Edits to a helical minibinder against obscurin

The binder covers a patch of obscurin made up of a short helical turn, the edges of nearby strands and an extended stretch leading toward the end of the chain. This surface mixes nonpolar side chains, charged groups and exposed backbone. All structures and binding effects described here come from computation, not measurement, and may be mistaken.

Target sequence: GSSGSSGPARFIEDVKNQEAREGATAVLQCELNSAAPVEWRKGSETLRDGDRYSLRQDGTKCELQIRGLAMADTGEYSCVCGQERTSAMLTVRALPIKFTESGPSSG

Starting binder, 72 residues: SESMQRQFLRIAMRAVRDAPGDPERAARLARRYTVEEARRRGYSRPQILNFMRLFAEYEREYIREARRRLAQ

In the starting model, the binder's first and third helices supply most of the interface. They meet target Met71 and Ala72 in the helical turn, the charged target residues Glu19, Glu22 and Arg93, and the nonpolar target residues Ile97 and Phe99. Each candidate is made from, and compared with, the best design so far, called the template. Edited residues always belong to the binder.

Candidate 1. Leu54 to Arg changes a third-helix residue that rests against target Arg93. The edit is predicted to be very harmful. No reliable binding arrangement emerges, so the new contacts are unknown, but a long, positively charged side chain would plausibly be repelled by the target's arginine.

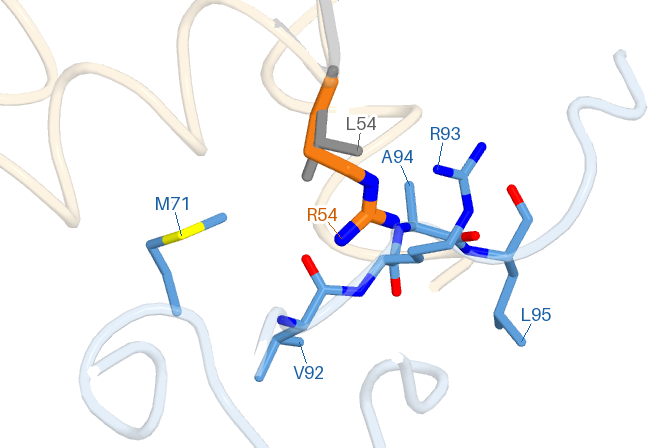
Leu54 to Arg, with the variant laid onto the earlier design's pose near target Met71 and Val92 to Leu95; the old side chain is gray, the new one orange and the target's residues blue. Here and below, any dashes link polar atoms that lie close in one sampled model; the discussion ignores those that don't recur across predictions.

Candidate 2. Ser3 to His alters a loop residue near the binder's amino terminus that only grazes target Glu22. This candidate underperforms by a wide margin in silico, and its position on the target is uncertain. So faint an original contact does not explain the size of the loss.

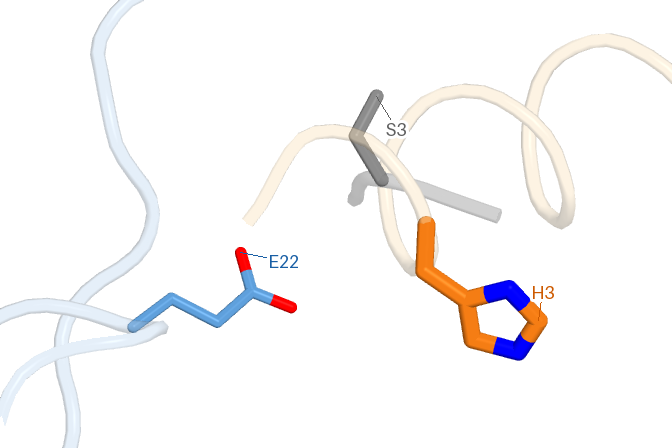
Ser3 to His, shown with target Glu22.

Candidate 3. Arg68 to Gln removes a positive charge late in the third helix, where the arginine brushes target Ser102. The edit is predicted to be harmful. The complex cannot be modelled with confidence, and the marginal contact with Ser102 offers no clear reason.

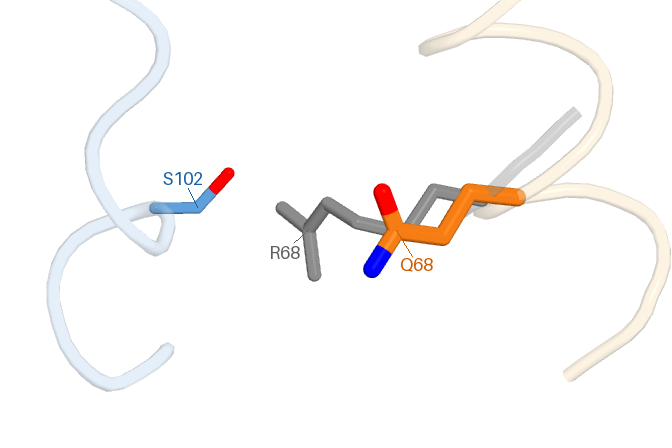
Arg68 to Gln, shown with target Ser102.

Candidate 4. Arg53 to Gln and Glu61 to Gln neutralize two third-helix residues. Arg53 forms a salt bridge with target Glu19, though it also lies near the like charge of target Arg93, and Glu61 leans on target Ile97. In silico, the pair underperforms the template. No dependable docking is found. Loss of the salt bridge may contribute, but the effects of the two edits cannot be separated.

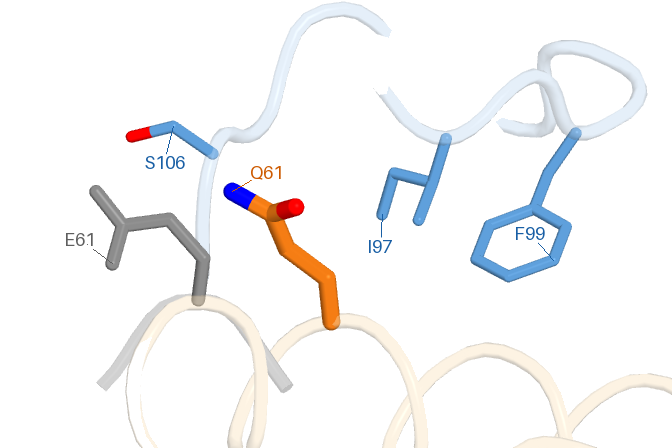
Glu61 to Gln, shown with target Ile97, Phe99 and Ser106.

Candidate 5. Glu57 to Leu puts a nonpolar side chain in place of a third-helix glutamate that forms a salt bridge with target Arg93. The change is predicted to be harmful, and it leaves the binder's placement unresolved. Leucine cannot pair with a charge, which may matter in this particular template.

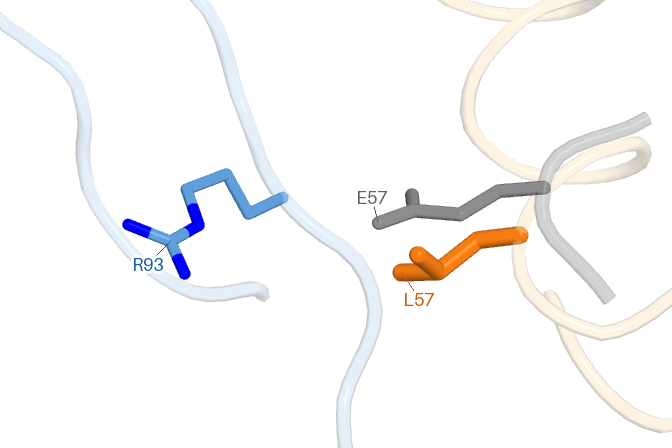
Glu57 to Leu, shown with target Arg93.

Candidate 6. Phe51 to Met is combined with Arg53 to Leu, both in the third helix. Phe51 lies against target Met71, and Arg53 pairs with target Glu19. Together the edits are predicted to be strongly harmful. There is no trustworthy model of the new contacts. An aromatic ring and a salt bridge are removed at once, so neither edit can be singled out.

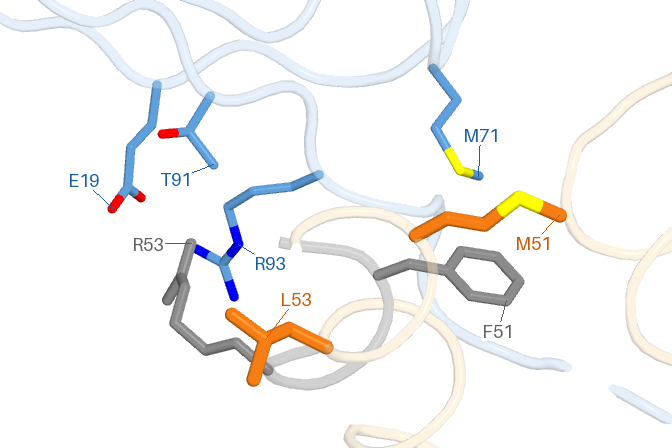
Arg53 to Leu and Phe51 to Met, shown with target Glu19, Met71, Thr91 and Arg93.

Candidate 7. Gln5 to Asn shortens a first-helix side chain by one methylene group. The glutamine touches target Ile97, Lys98 and Phe99 and hydrogen-bonds to the backbone of Lys98. This candidate far outperforms the template in silico. Asn5 bonds to the backbone of target Leu95 instead, while binder Gln47 loses its contact with target Met71. The shorter, less flexible amide probably suits the backbone at this nearer point of the extended stretch. Asn5 is carried forward in the new template.

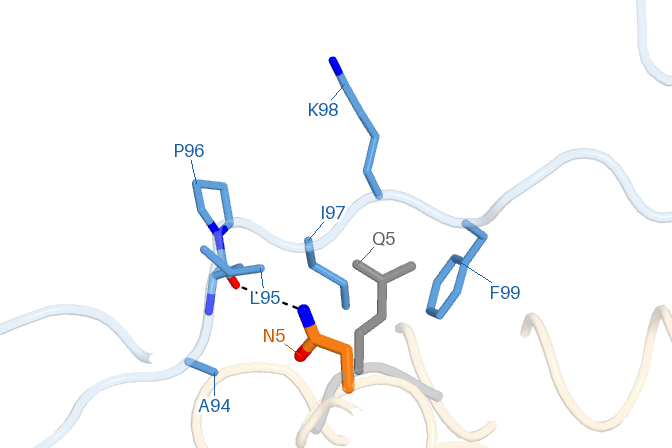
Gln5 to Asn, shown with target Ala94 to Phe99.

Candidate 8. Phe51 to Val places a small, branched side chain where the ring meets target Met71. The edit is predicted to be very harmful. Val51 still reaches Met71, and binder Leu54 now touches it too, but binder Asn50 loses Met71 and binder Met4 loses target Ala94. Valine may be too short to support the surrounding packing, and its branching close to the backbone is generally unfavorable in a helix.

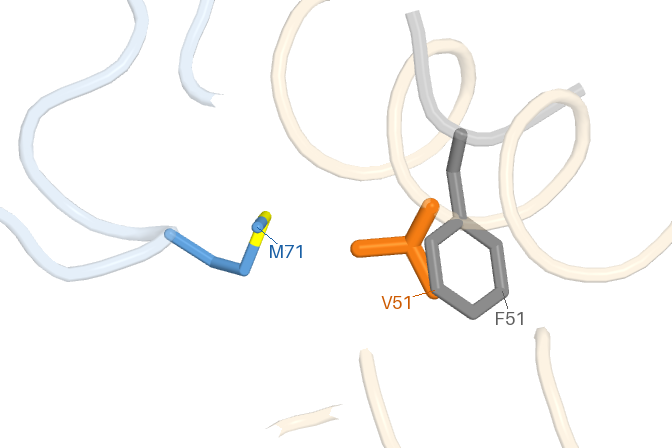
Phe51 to Val, shown with target Met71.

Candidate 9. Phe51 to Met is paired with Glu57 to Arg. In the template, Phe51 contacts target Met71, while Glu57 makes only a glancing contact with target Arg93. The combination underperforms in silico. Met51 keeps the contact with Met71, whereas Arg57 finds no lasting partner on the target. Repulsion from Arg93 is a reasonable suspicion, although the charge reversal is not tested alone.

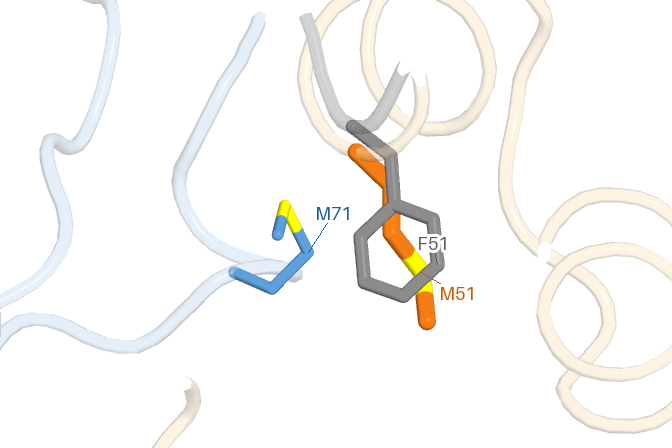
Phe51 to Met, shown with target Met71.

Candidate 10. Glu57 to Phe introduces an aromatic ring at the position that lightly touches target Arg93. The substitution is predicted to be severely harmful, with no convincing bound arrangement. Losing so light a contact hardly accounts for this, and the bulky, rigid ring may itself be difficult to accommodate.

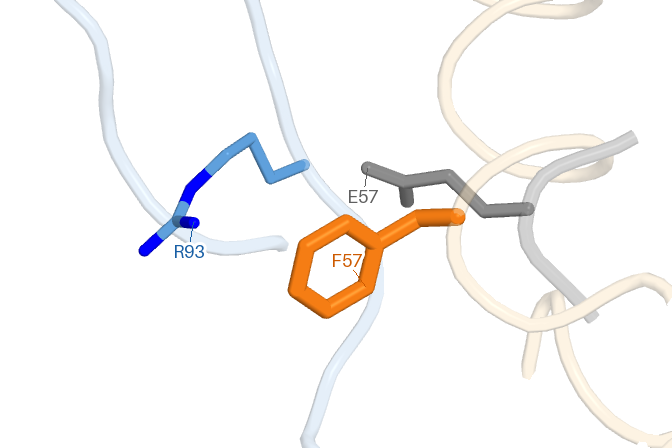
Glu57 to Phe, shown with target Arg93.

Candidate 11. Phe51 to Met is made together with Leu54 to Asn. The old side chains lie against target Met71 and Arg93, respectively. The pair is predicted to be helpful. Asn54 stays against Arg93 and adds hydrogen bonds to the backbone of target Val92 and Ala94, while Met51 only skims Met71. Elsewhere, binder Tyr43 gains a contact with target Ala72, and binder Asn50 loses its contact with Met71. A small amide can satisfy exposed backbone groups as leucine cannot, which is an attractive explanation, but neither edit is isolated. Both enter the template, alongside Asn5.

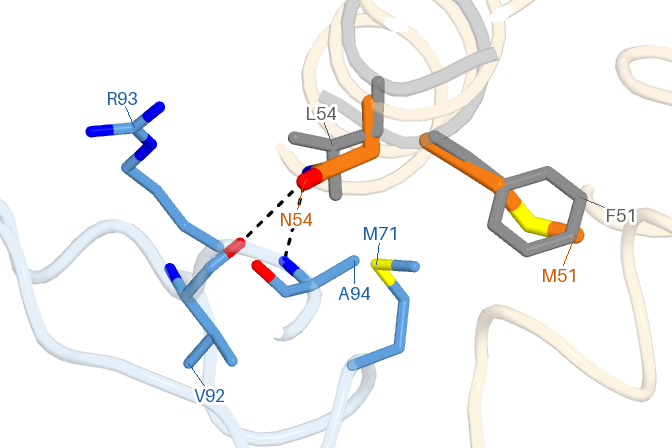
Leu54 to Asn and Phe51 to Met, shown with target Met71, Val92, Arg93 and Ala94.

Candidate 12. Asn54 to Leu restores the original residue, and Tyr62 to Val shrinks a side chain farther along the third helix. Asn54 bonds to the backbone of target Val92 and Ala94 and touches Arg93, and Tyr62 covers target Ile97 and Phe99. In silico, this candidate underperforms badly, and no binding mode stands out as reliable. It gives up both a hydrogen-bonding side chain and a broad ring, and either could be responsible.

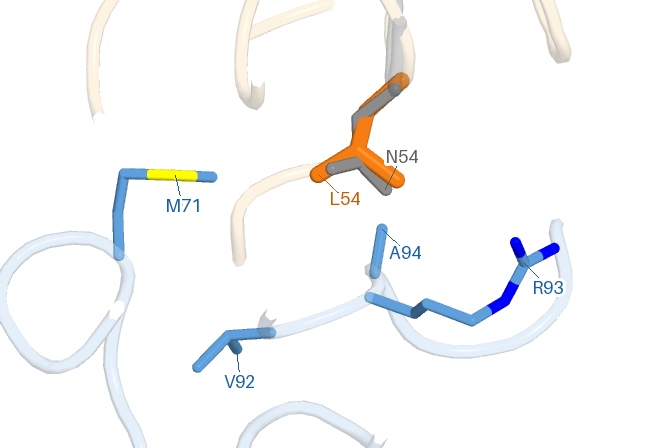
Asn54 to Leu, shown with target Met71, Val92, Arg93 and Ala94.

Candidate 13. Met4 to Tyr changes a first-helix residue that touches target Glu22 and Met71 and hydrogen-bonds to Glu22 through its own backbone. The edit is predicted to be harmless, with no clear gain, and the template keeps Met4. Tyr4 preserves these interactions, reaches target Ala70 and adds a hydrogen bond to the backbone of Met71. The site appears to accept either large side chain, and extra contacts need not improve a prediction.

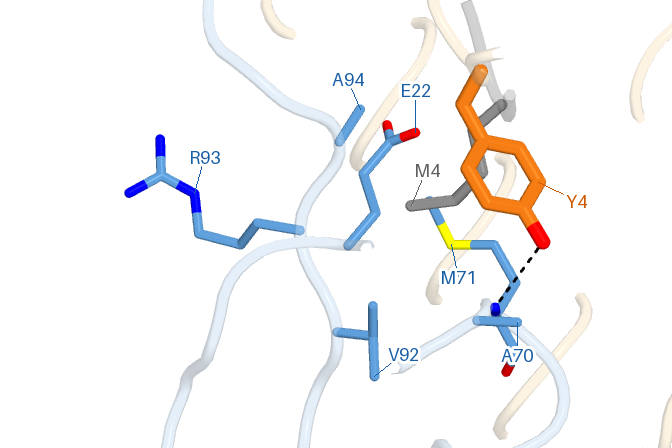
Met4 to Tyr, shown with target Glu22, Ala70, Met71 and Val92 to Ala94.

Candidate 14. Leu9 to Trp enlarges a first-helix residue that sits against target Phe99. The candidate underperforms the template in silico. Trp9 retains Phe99 and extends to target Gly103 and Pro104. Binder Met4 gains target Val92 and binder Asn50 regains target Met71, while binder Tyr43 loses target Ala72. The added surface lies in a tail that is probably flexible and may offer little, but the contacts do not clearly explain the decline.

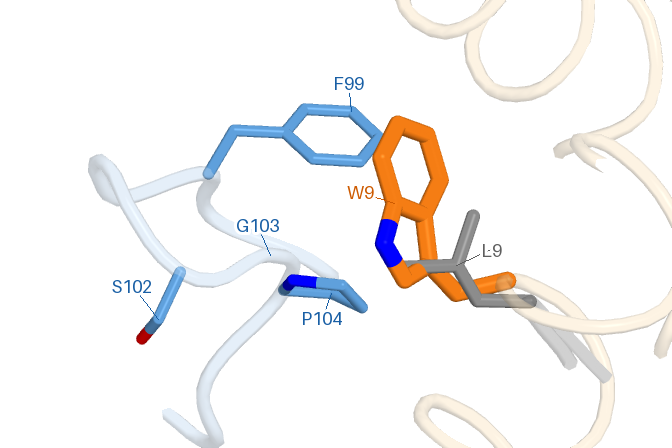
Leu9 to Trp, shown with target Phe99, Ser102, Gly103 and Pro104.

Candidate 15. Met4 to Ala and Phe8 to Arg both alter the first helix. Met4 contacts target Glu22 and Met71, whereas Phe8 has no consistent contact with the target. These edits are predicted to be highly harmful. Arg8 forms a salt bridge with Glu22, but Ala4 scarcely reaches that residue and no longer meets Met71. Binder Tyr58 and Glu61 also lose target Ile97. The new charge pair apparently cannot offset the lost packing, though either edit could have disturbed the fit.

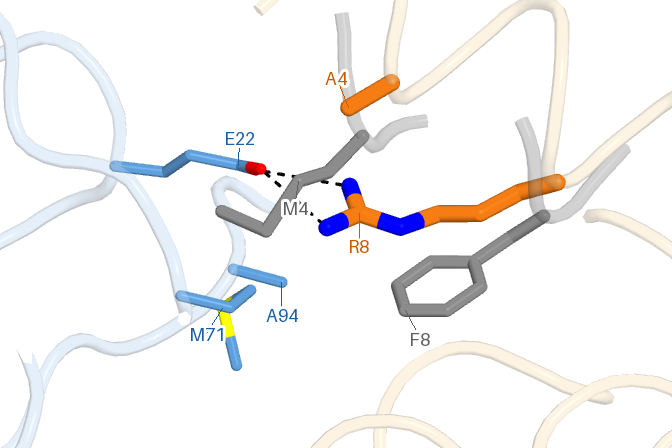
Met4 to Ala and Phe8 to Arg, with the old binder laid onto the new pose near target Glu22, Met71 and Ala94.

Candidate 16. Arg6 to Asn is combined with Asn54 to Tyr. Arg6, in the first helix, makes no persistent target contact, while Asn54 touches target Arg93 and bonds to the backbone on either side of it. The candidate underperforms sharply in silico, and its orientation on the target is left in doubt. Tyrosine is probably too large to take over the amide's close backbone bonds, although the edit at position 6 may also contribute.

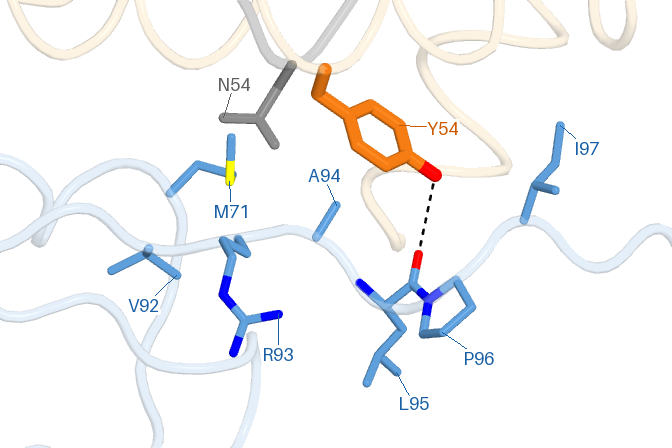
Asn54 to Tyr, shown with target Met71 and Val92 to Ile97.

Candidate 17. Arg53 to Pro replaces the salt-bridge partner of target Glu19, within the third helix. The edit is predicted to be very harmful and yields no credible docked structure. Like the glutamine and leucine tried here, proline cannot pair with Glu19. It also lacks a backbone amide hydrogen and may distort the helix that carries much of the interface.

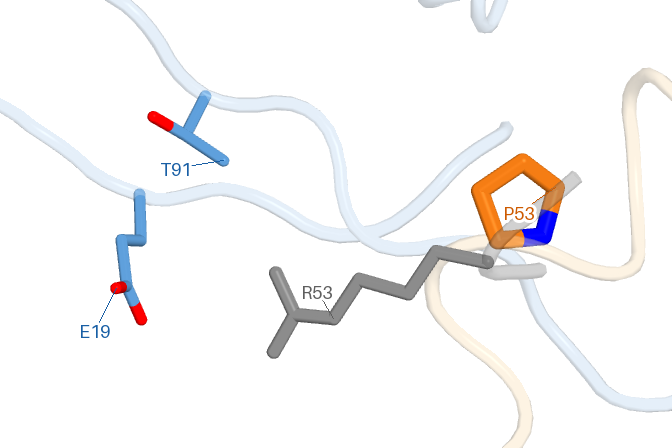
Arg53 to Pro, shown with target Glu19 and Thr91.

Candidate 18. Glu57 to Leu is tried on the current template, in which Glu57 forms a salt bridge with target Arg93. Here it is predicted to be harmless, performing about as well as the template, which keeps Glu57. Leu57 makes no stable target contact, and binder Met4 picks up target Val92. The contrast with candidate 5 suggests that the salt bridge matters less once the edits at positions 5, 51 and 54 are in place.

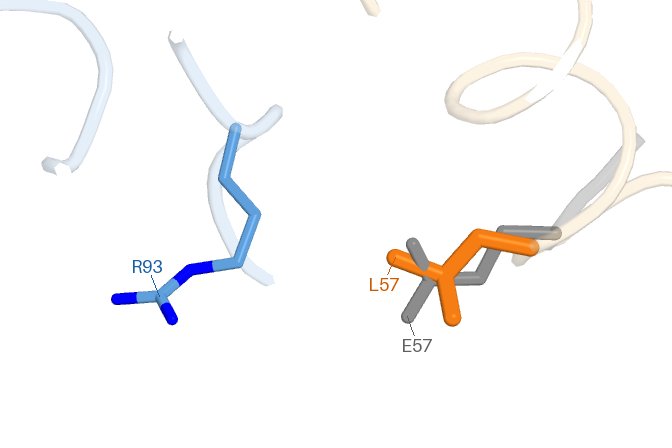
Glu57 to Leu, shown with target Arg93.

Candidate 19. Tyr62 to Val, made alone, removes the ring that spans target Ile97 and Phe99. It is predicted to be strongly harmful. Val62 still touches Phe99 but loses Ile97, suggesting that a broad side chain is needed to cover both. This edit could by itself account for the loss in candidate 12, which therefore says little about the value of Asn54.

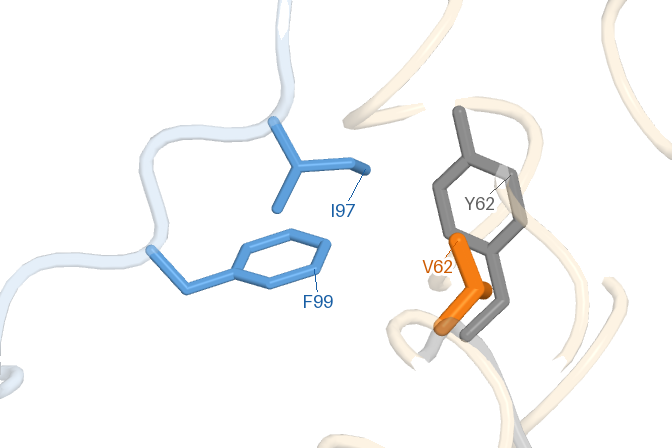
Tyr62 to Val, shown with target Ile97 and Phe99.

The best design overall is candidate 11, which carries Gln5 to Asn, Phe51 to Met and Leu54 to Asn. It far outperforms the starting binder in silico, and its interface is modelled with confidence.

Final binder: SESMNRQFLRIAMRAVRDAPGDPERAARLARRYTVEEARRRGYSRPQILNMMRNFAEYEREYIREARRRLAQ

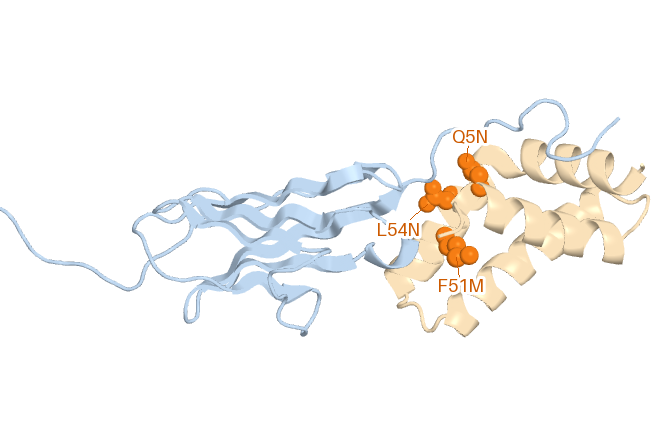
The whole final complex, with the target pale blue, the binder pale orange and the side chains that differ from the start as orange spheres.

For this target, the predictions favor short amide side chains facing exposed backbone. Binder Asn5 bonds to target Leu95 and is the only edit that improves the prediction on its own. Binder Asn54 bonds to target Val92 and Ala94, though its benefit is seen only together with Met51. Binder Gln47 and Asn50, never edited, extend this polar network to target Ala72, Thr74 and Val92.

The predictions also favor substantial side chains over the target's nonpolar patches. Target Ile97 and Phe99 are covered by binder Tyr62, with Tyr58 and Glu61 on Ile97 and Leu9 and Glu65 on Phe99. Near target Met71, methionine and tyrosine serve about equally at binder position 4, and the better designs have phenylalanine or methionine at 51. Among the charges, binder Arg53 opposite target Glu19 appears worth keeping, since every candidate lacking it underperforms. Binder Glu57 complements target Arg93, but leucine is tolerated there in the final design.

The predictions disfavor valine at binder positions 51 and 62, proline at 53, arginine at 54, phenylalanine at 57 and tryptophan at 9. Tyrosine at 54, arginine at 57 and alanine at 4 are also suspect, though each is tested only alongside another edit. Ser3 and Arg68 are best retained as well, since the edits tried there are predicted to be harmful for reasons their contacts do not reveal.